User: A tryptophan sits among the strands of this binding site, on a DUF192 domain-containing protein from an Acidobacteriota bacterium. The binder is a nanobody.

Target: MELPPPSAFAPPPLYAINQTRQVFLATDVRKADGFFRRLCGLLATPAREFGFGHGLWIQPSRGVHMLGMRYPIDAVYVDEHNRVVHIEPQLQPWRLGAICKAAVSVLELPAGAVAATETQVGDEICFWCAAG

Starting design: QVQLVETGGGLVQAGGSLRLSCAASGSTSSILGVGWFRQAPGKEREFVATINWSGSGTYYADSVKGRFTISRDNGKNMVYLQMHSLKPEDTAIYYCAAAVKLKGGGTEGEIYWGQGTQVTVSS

How do they meet?

Advisor: The binder's CDR3 covers the target's Tyr15, Ile17, Phe24 and that tryptophan, Trp128. CDR1 and CDR2 make backbone hydrogen bonds to target Gln22 and Val23, and framework phenylalanines extend the interface. Numbering runs sequentially along each chain, not by an antibody scheme. All structures and binding changes here come from computation, not measurement.

User: In the first trial, would the binder replacements Leu32Asp+Ala99Ile tighten or loosen the predicted grip?

Advisor: Loosen it greatly, by prediction. Binder Leu32, in CDR1, lies against target Gln19 and Trp128, and Ala99, in CDR3, against target Ile17, Phe24 and Trp128. The variant cannot be placed reliably. Either a charge or a branched side chain may fit this largely nonpolar patch poorly.

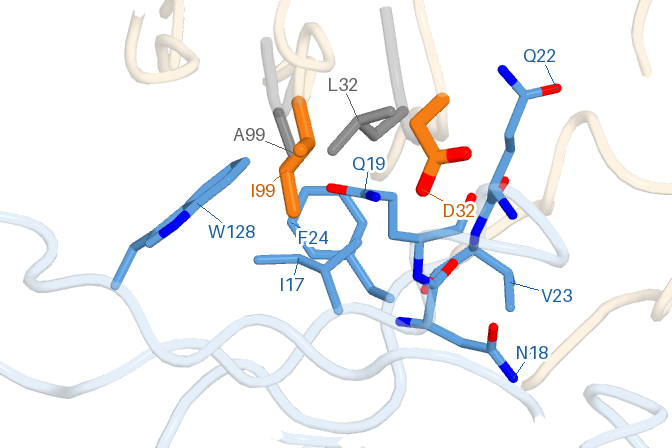
Leu32Asp+Ala99Ile is laid onto the earlier pose, with old side chains gray, new ones orange and target residues, including Phe24 and Trp128, blue. In every panel, a dashed line is a polar contact in that particular model; the text follows the consensus of the predictions, so the two can differ.

User: If Leu32Val were built, would it be expected to beat the starting design?

Advisor: Most likely, yes, and it becomes the best design so far. Valine keeps the packing on target Gln19 and Trp128 and the backbone bond to Val23. Binder Thr50 gains a hydrogen bond to the backbone of target Phe24, while binder Trp53 loses its bond to Gln22. The shorter side chain may let neighbouring loops settle differently.

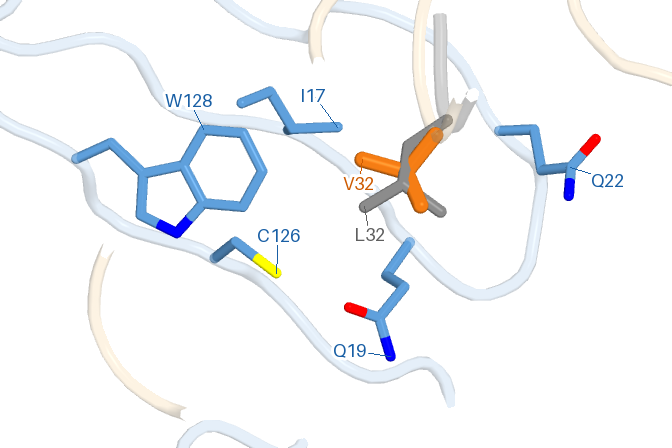
Leu32Val is shown with target Gln19 and Trp128.

User: Does adding Gly33Asp+Ala99Glu give a tighter modelled hold?

Advisor: Seemingly not; the modelled hold weakens sharply, with no dependable pose. Binder Gly33, in CDR1, only grazes target Gln22, Val23 and Phe24, and Ala99 faces hydrophobic side chains. Burying either carboxylate would probably be costly.

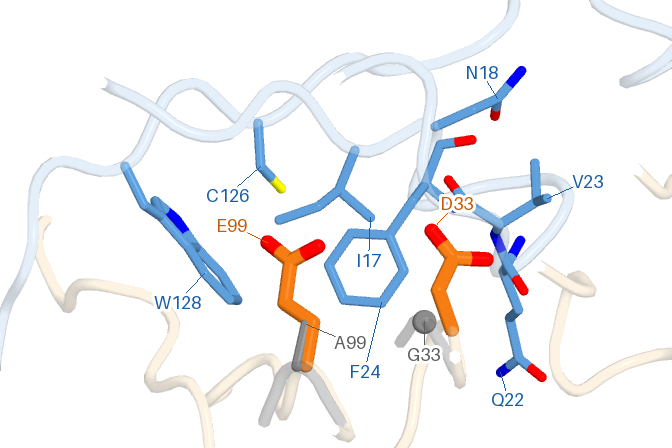
Gly33Asp+Ala99Glu is overlaid on the earlier pose beside target Val23 and Phe24.

User: Does Gly109Tyr leave predicted binding unchanged?

Advisor: No, predicted binding drops steeply. This CDR3 glycine just brushes target Trp128, and the variant finds no convincing placement. The loop may lack room for a ring, or need a backbone shape that glycine allows.

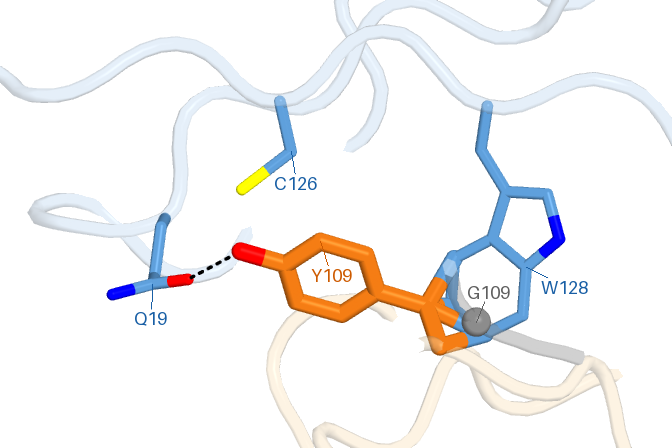
Gly109Tyr appears with target Gln19, Cys126 and Trp128.

User: Following Ala99Phe, how does the binder compare with the best design so far?

Advisor: It is predicted to bind far worse. Alanine's contacts with target Ile17, Phe24 and Trp128 give way to an uncertain pose. Phenylalanine suits their chemistry, so the trouble may be fitting it among the binder's present side chains.

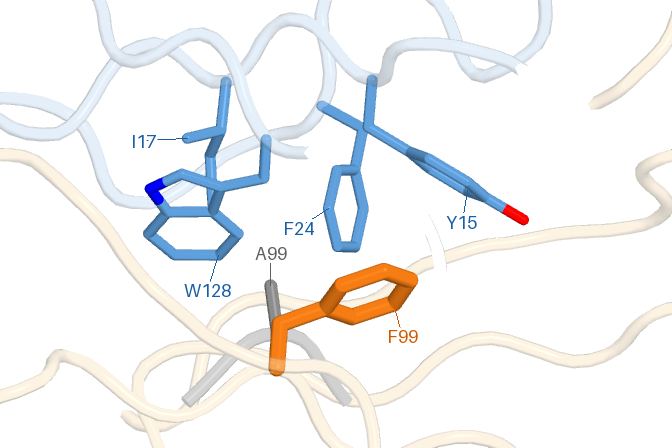
Ala99Phe is drawn with target Tyr15, Ile17, Phe24 and Trp128.

User: How does Trp53Val+Gly57Ile compare in computed affinity?

Advisor: It outperforms the best design so far in the predictions, and both CDR2 replacements carry forward. Val53 still packs against target Gln22, and its backbone bond moves there from Arg21. Ile57 rests on target Thr117 and Glu118, where glycine offered almost nothing. That added surface may help, though binder Val32 and Thr50 lose some contacts and neither replacement is tested alone.

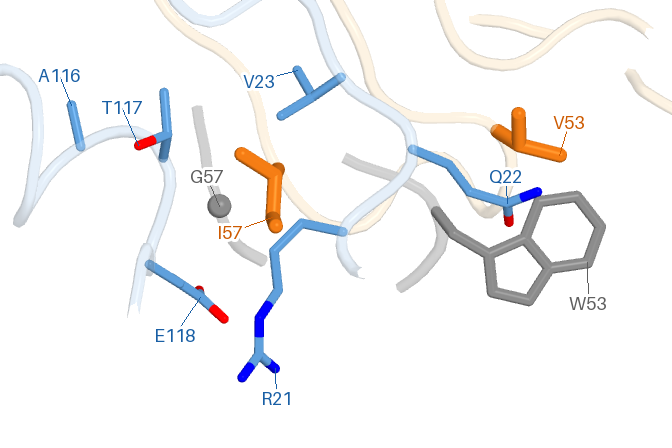
Trp53Val+Gly57Ile is shown with target Gln22, Thr117 and Glu118.

User: Would Ala99Asn+Thr107Gly tighten or loosen the expected grip?

Advisor: Loosen it considerably, as modelled. Asn99 keeps target Ile17 and hydrogen-bonds to Gln19, but leaves Phe24 and Trp128. CDR3 position 107 trades a faint touch on Trp128 for a backbone bond to target Glu124. Binder Val32 and Val53 lose their backbone bonds, and the new polar contacts apparently cannot compensate.

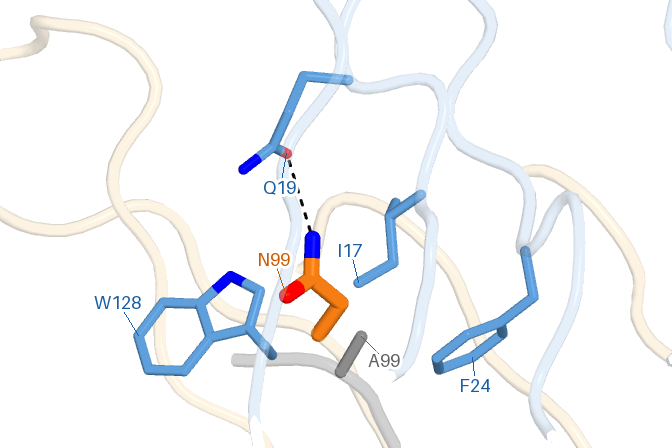
Ala99Asn appears with target Ile17, Gln19, Phe24 and Trp128.

User: Built on the current design, would Gly109Tyr beat it in predicted binding?

Advisor: Probably not; it is predicted to fall far short. Glycine's light contact with target Trp128 again gives way to an unreliable pose, so the CDR2 replacements do not seem to make tyrosine tolerable.

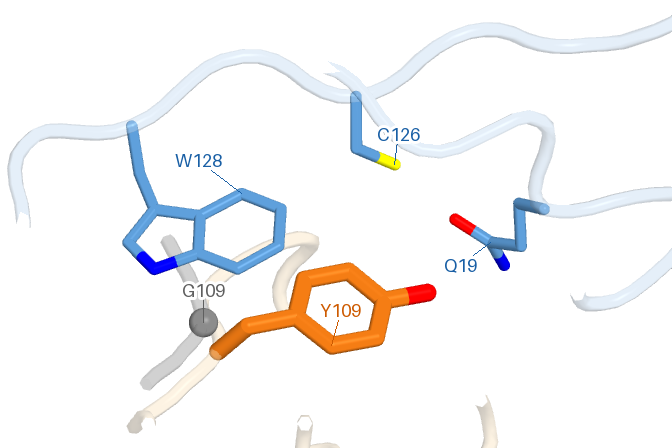
Gly109Tyr is drawn beside target Gln19, Cys126 and Trp128.

User: Is Val34Met+Glu108Trp modelled to hold on more tightly?

Advisor: Seemingly not; its computed grip loosens. Before and after, CDR1 position 34 only skims target Phe24, and CDR3 position 108 only skims Trp128. The contacts do not explain the decline.

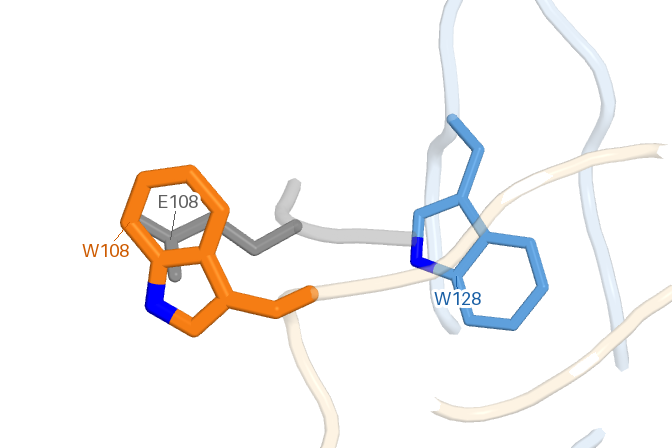
Glu108Trp is shown with target Trp128.

User: Does Gly33Asp+Gly106Tyr leave computed binding as it is?

Advisor: No, computed binding falls a long way, and no trustworthy pose emerges. Binder Gly106, in CDR3, has no steady target contact, while Gly33 lies near target Phe24. Both trials containing Asp33 fare badly, which casts suspicion on it without isolating it.

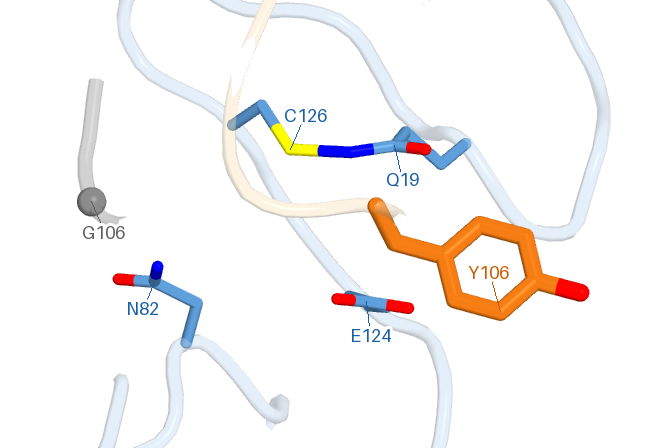
Gly106Tyr is laid onto the earlier pose near target Glu124 and Cys126.

User: After Ile57Gln+Ala99Lys, how does the binder compare?

Advisor: It is expected to bind much worse, and its placement is uncertain. The trial removes the isoleucine resting on target Thr117 and Glu118, and puts a charge where alanine meets Ile17, Phe24 and Trp128. Burying lysine there is a plausible cost, though Gln57 may contribute.

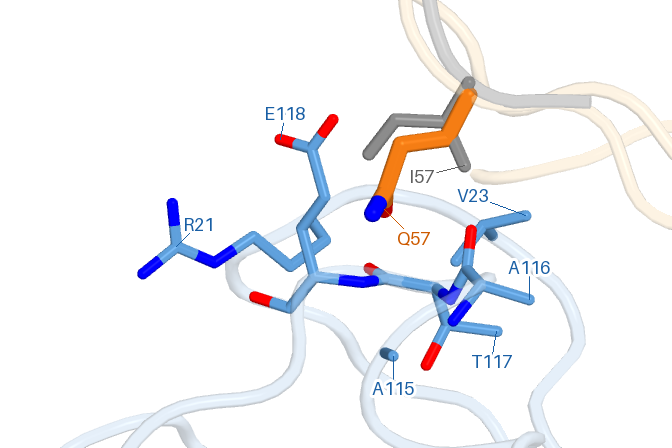
Ile57Gln is overlaid on the earlier pose by target Thr117 and Glu118.

User: Where does Ala99Phe+Ile111Met stand in predicted affinity?

Advisor: It is predicted to surpass the best design so far, and both replacements are kept. Phe99 retains target Ile17, Phe24 and Trp128 and adds Cys126. Met111, also in CDR3, retains target Tyr15 and Phe24 and adds Trp128. Binder Gly109 gains a backbone bond to that tryptophan, while Val32 loses contact with it. Flexible methionine may make room for the ring where branched isoleucine cannot. However, CDR2 has also changed since the trial of Ala99Phe alone, and Met111 is never tested separately.

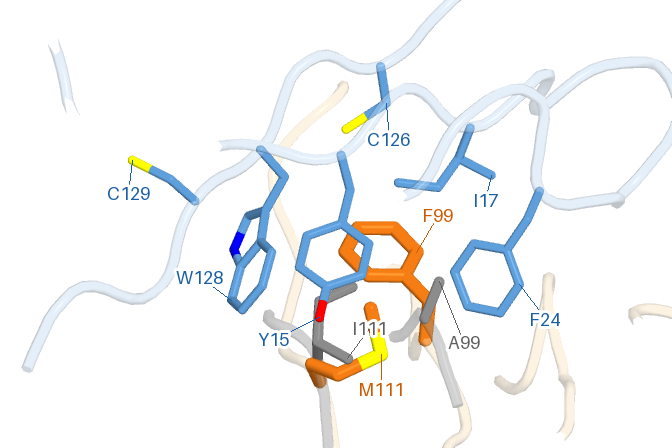
Ala99Phe+Ile111Met appears with target Tyr15, Ile17, Phe24, Cys126 and Trp128.

User: Would Asn52Ser+Ile57Val tighten or loosen the modelled grip?

Advisor: Loosen it, the predictions say. In CDR2, Ser52 still meets target Val23, and Val57 still meets Thr117 and Glu118. Binder Thr50 loses target Val23, while binder Tyr59 gains Leu25. The smaller side chains may cover the same surface less snugly.

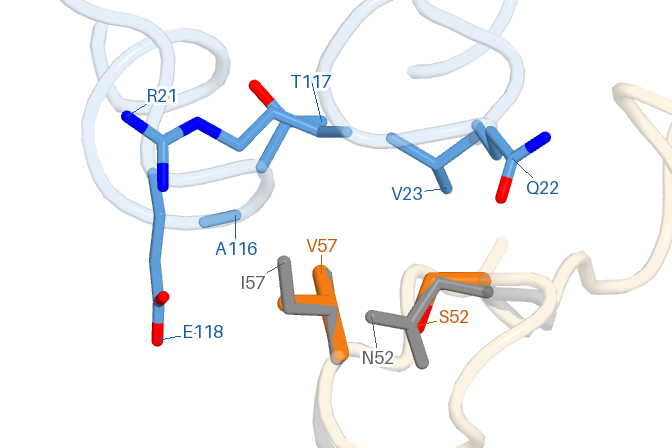
Asn52Ser+Ile57Val is shown with target Val23, Thr117 and Glu118.

User: If Ile57Leu+Gly109Glu were built, would it be expected to beat the best design so far?

Advisor: Probably not; its predicted binding is far weaker, with no settled pose. Binder Ile57 lies on target Thr117 and Glu118, and Gly109 bonds through its backbone to Trp128. Together with the tyrosine trials, this suggests that position 109 tolerates large side chains poorly, although leucine may share the blame.

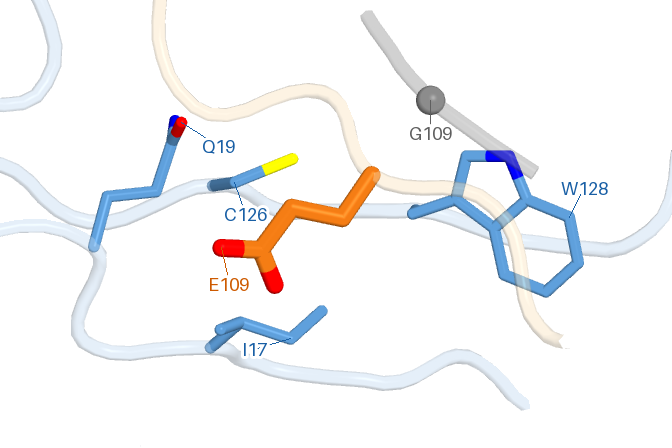
Gly109Glu is laid onto the earlier pose near target Cys126 and Trp128.

User: Does Gly106Glu+Thr107Gln hold on more tightly in the predictions?

Advisor: Apparently not; the predicted hold slackens. Position 106 goes from brushing target Gln19 to a backbone bond with Trp128, while position 107 stays peripheral. Some packing appears elsewhere, but binder Val32 loses its bond to target Val23, and binder Phe37 and Phe99 lose Tyr15 and Cys126 respectively. Those losses may outweigh the gains.

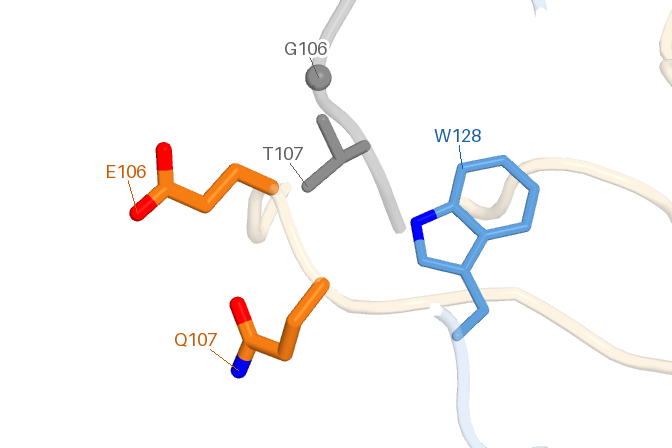
Gly106Glu+Thr107Gln appears by target Trp128, with the old binder laid onto the new pose.

User: Is modelled binding unchanged by Tyr59Ile?

Advisor: No, modelled binding goes down. This CDR2 tyrosine spans target Phe52, Ala113, Ala116 and Thr117, and isoleucine misses Ala113. Binder Phe47 also loses target Thr27 and Gly53, and binder Val32 loses its backbone bond. The broad ring probably bridges the target's loop and helix better.

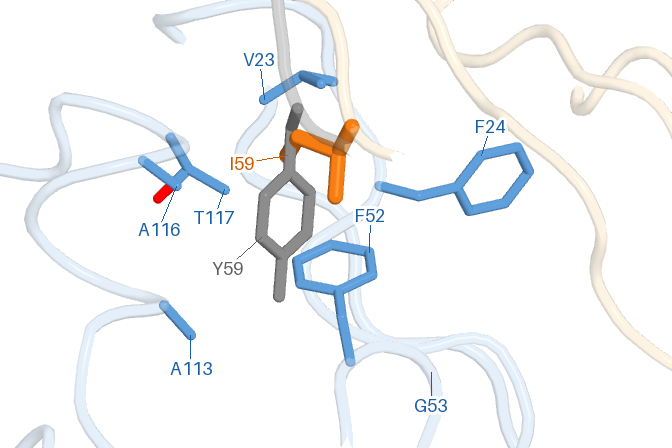
Tyr59Ile is drawn with target Phe52, Ala113, Ala116 and Thr117.

User: Following Gly35Leu, how does the binder compare?

Advisor: It is computed to bind far worse. This CDR1 glycine scarcely reaches target Phe24, whereas leucine presses against it. Despite new CDR2 contacts, binder Val32 loses its backbone bond, and binder Phe37 and Phe47 lose target Tyr15 and Thr27 respectively. The added bulk seems to shift the binder out of position.

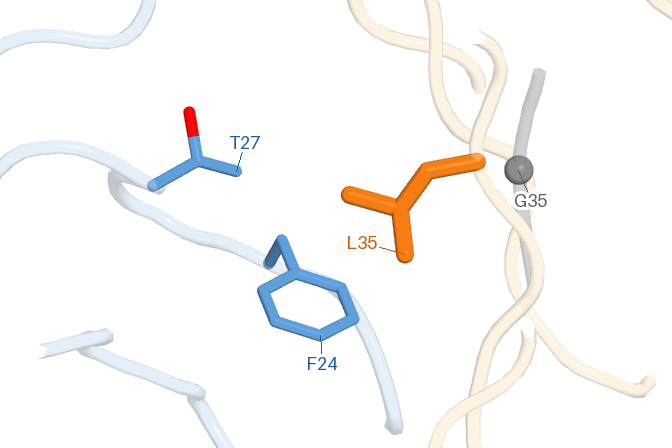
Gly35Leu is shown with target Phe24 and Thr27.

User: How does Gly35Met+Tyr59Lys compare in expected affinity?

Advisor: It is predicted to fall far short of the best design so far, and cannot be positioned with confidence. Methionine may crowd target Phe24, as leucine seems to, while lysine replaces the ring lying against target Phe52 and the helix. Their effects cannot be separated.

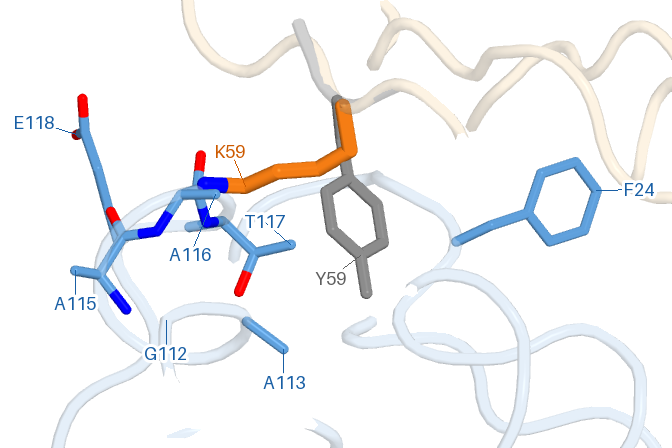
Tyr59Lys is overlaid on the earlier pose near target Ala113, Ala116 and Thr117.

User: Which design is best overall?

Advisor: The one carrying Leu32Val+Trp53Val+Gly57Ile+Ala99Phe+Ile111Met. It is predicted to bind far better than the start, with a confidently modelled interface.

Final design: QVQLVETGGGLVQAGGSLRLSCAASGSTSSIVGVGWFRQAPGKEREFVATINVSGSITYYADSVKGRFTISRDNGKNMVYLQMHSLKPEDTAIYYCAAFVKLKGGGTEGEMYWGQGTQVTVSS

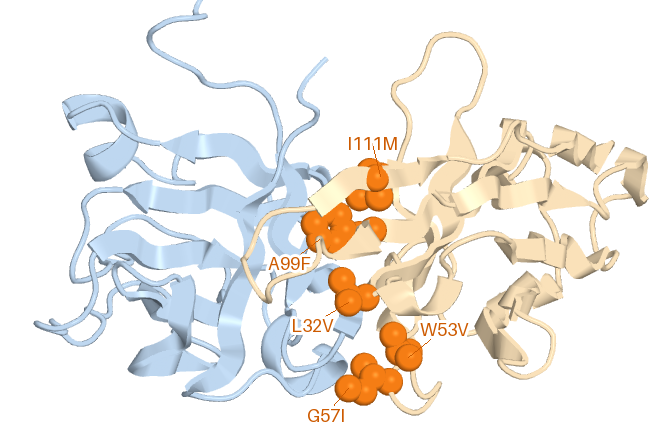
The final complex shows the target in pale blue and the binder in pale orange, with side chains that differ from the start as orange spheres.

User: What does this target want from a binder?

Advisor: The predictions favor well-fitted nonpolar cover over target Tyr15, Ile17, Phe24, Cys126 and Trp128, here supplied by binder Phe99 together with Met111. They favor keeping the backbone bonds from binder positions 32 and 53 to target Val23 and Gln22, with valine serving at both. Against the target's helix, they favor a design with isoleucine at binder position 57 and tyrosine's ring at 59. Framework Phe37 and Phe47 add packing, though neither is varied.

They disfavor bulk in place of binder Gly35 or Gly109, and Ala99Phe fares badly without the later replacements. Variants with polar or charged residues at binder position 99, or aspartate at 32 or 33, also fare badly, although each includes another replacement. An added contact seems a poor trade when it disturbs the backbone pairing with target Val23.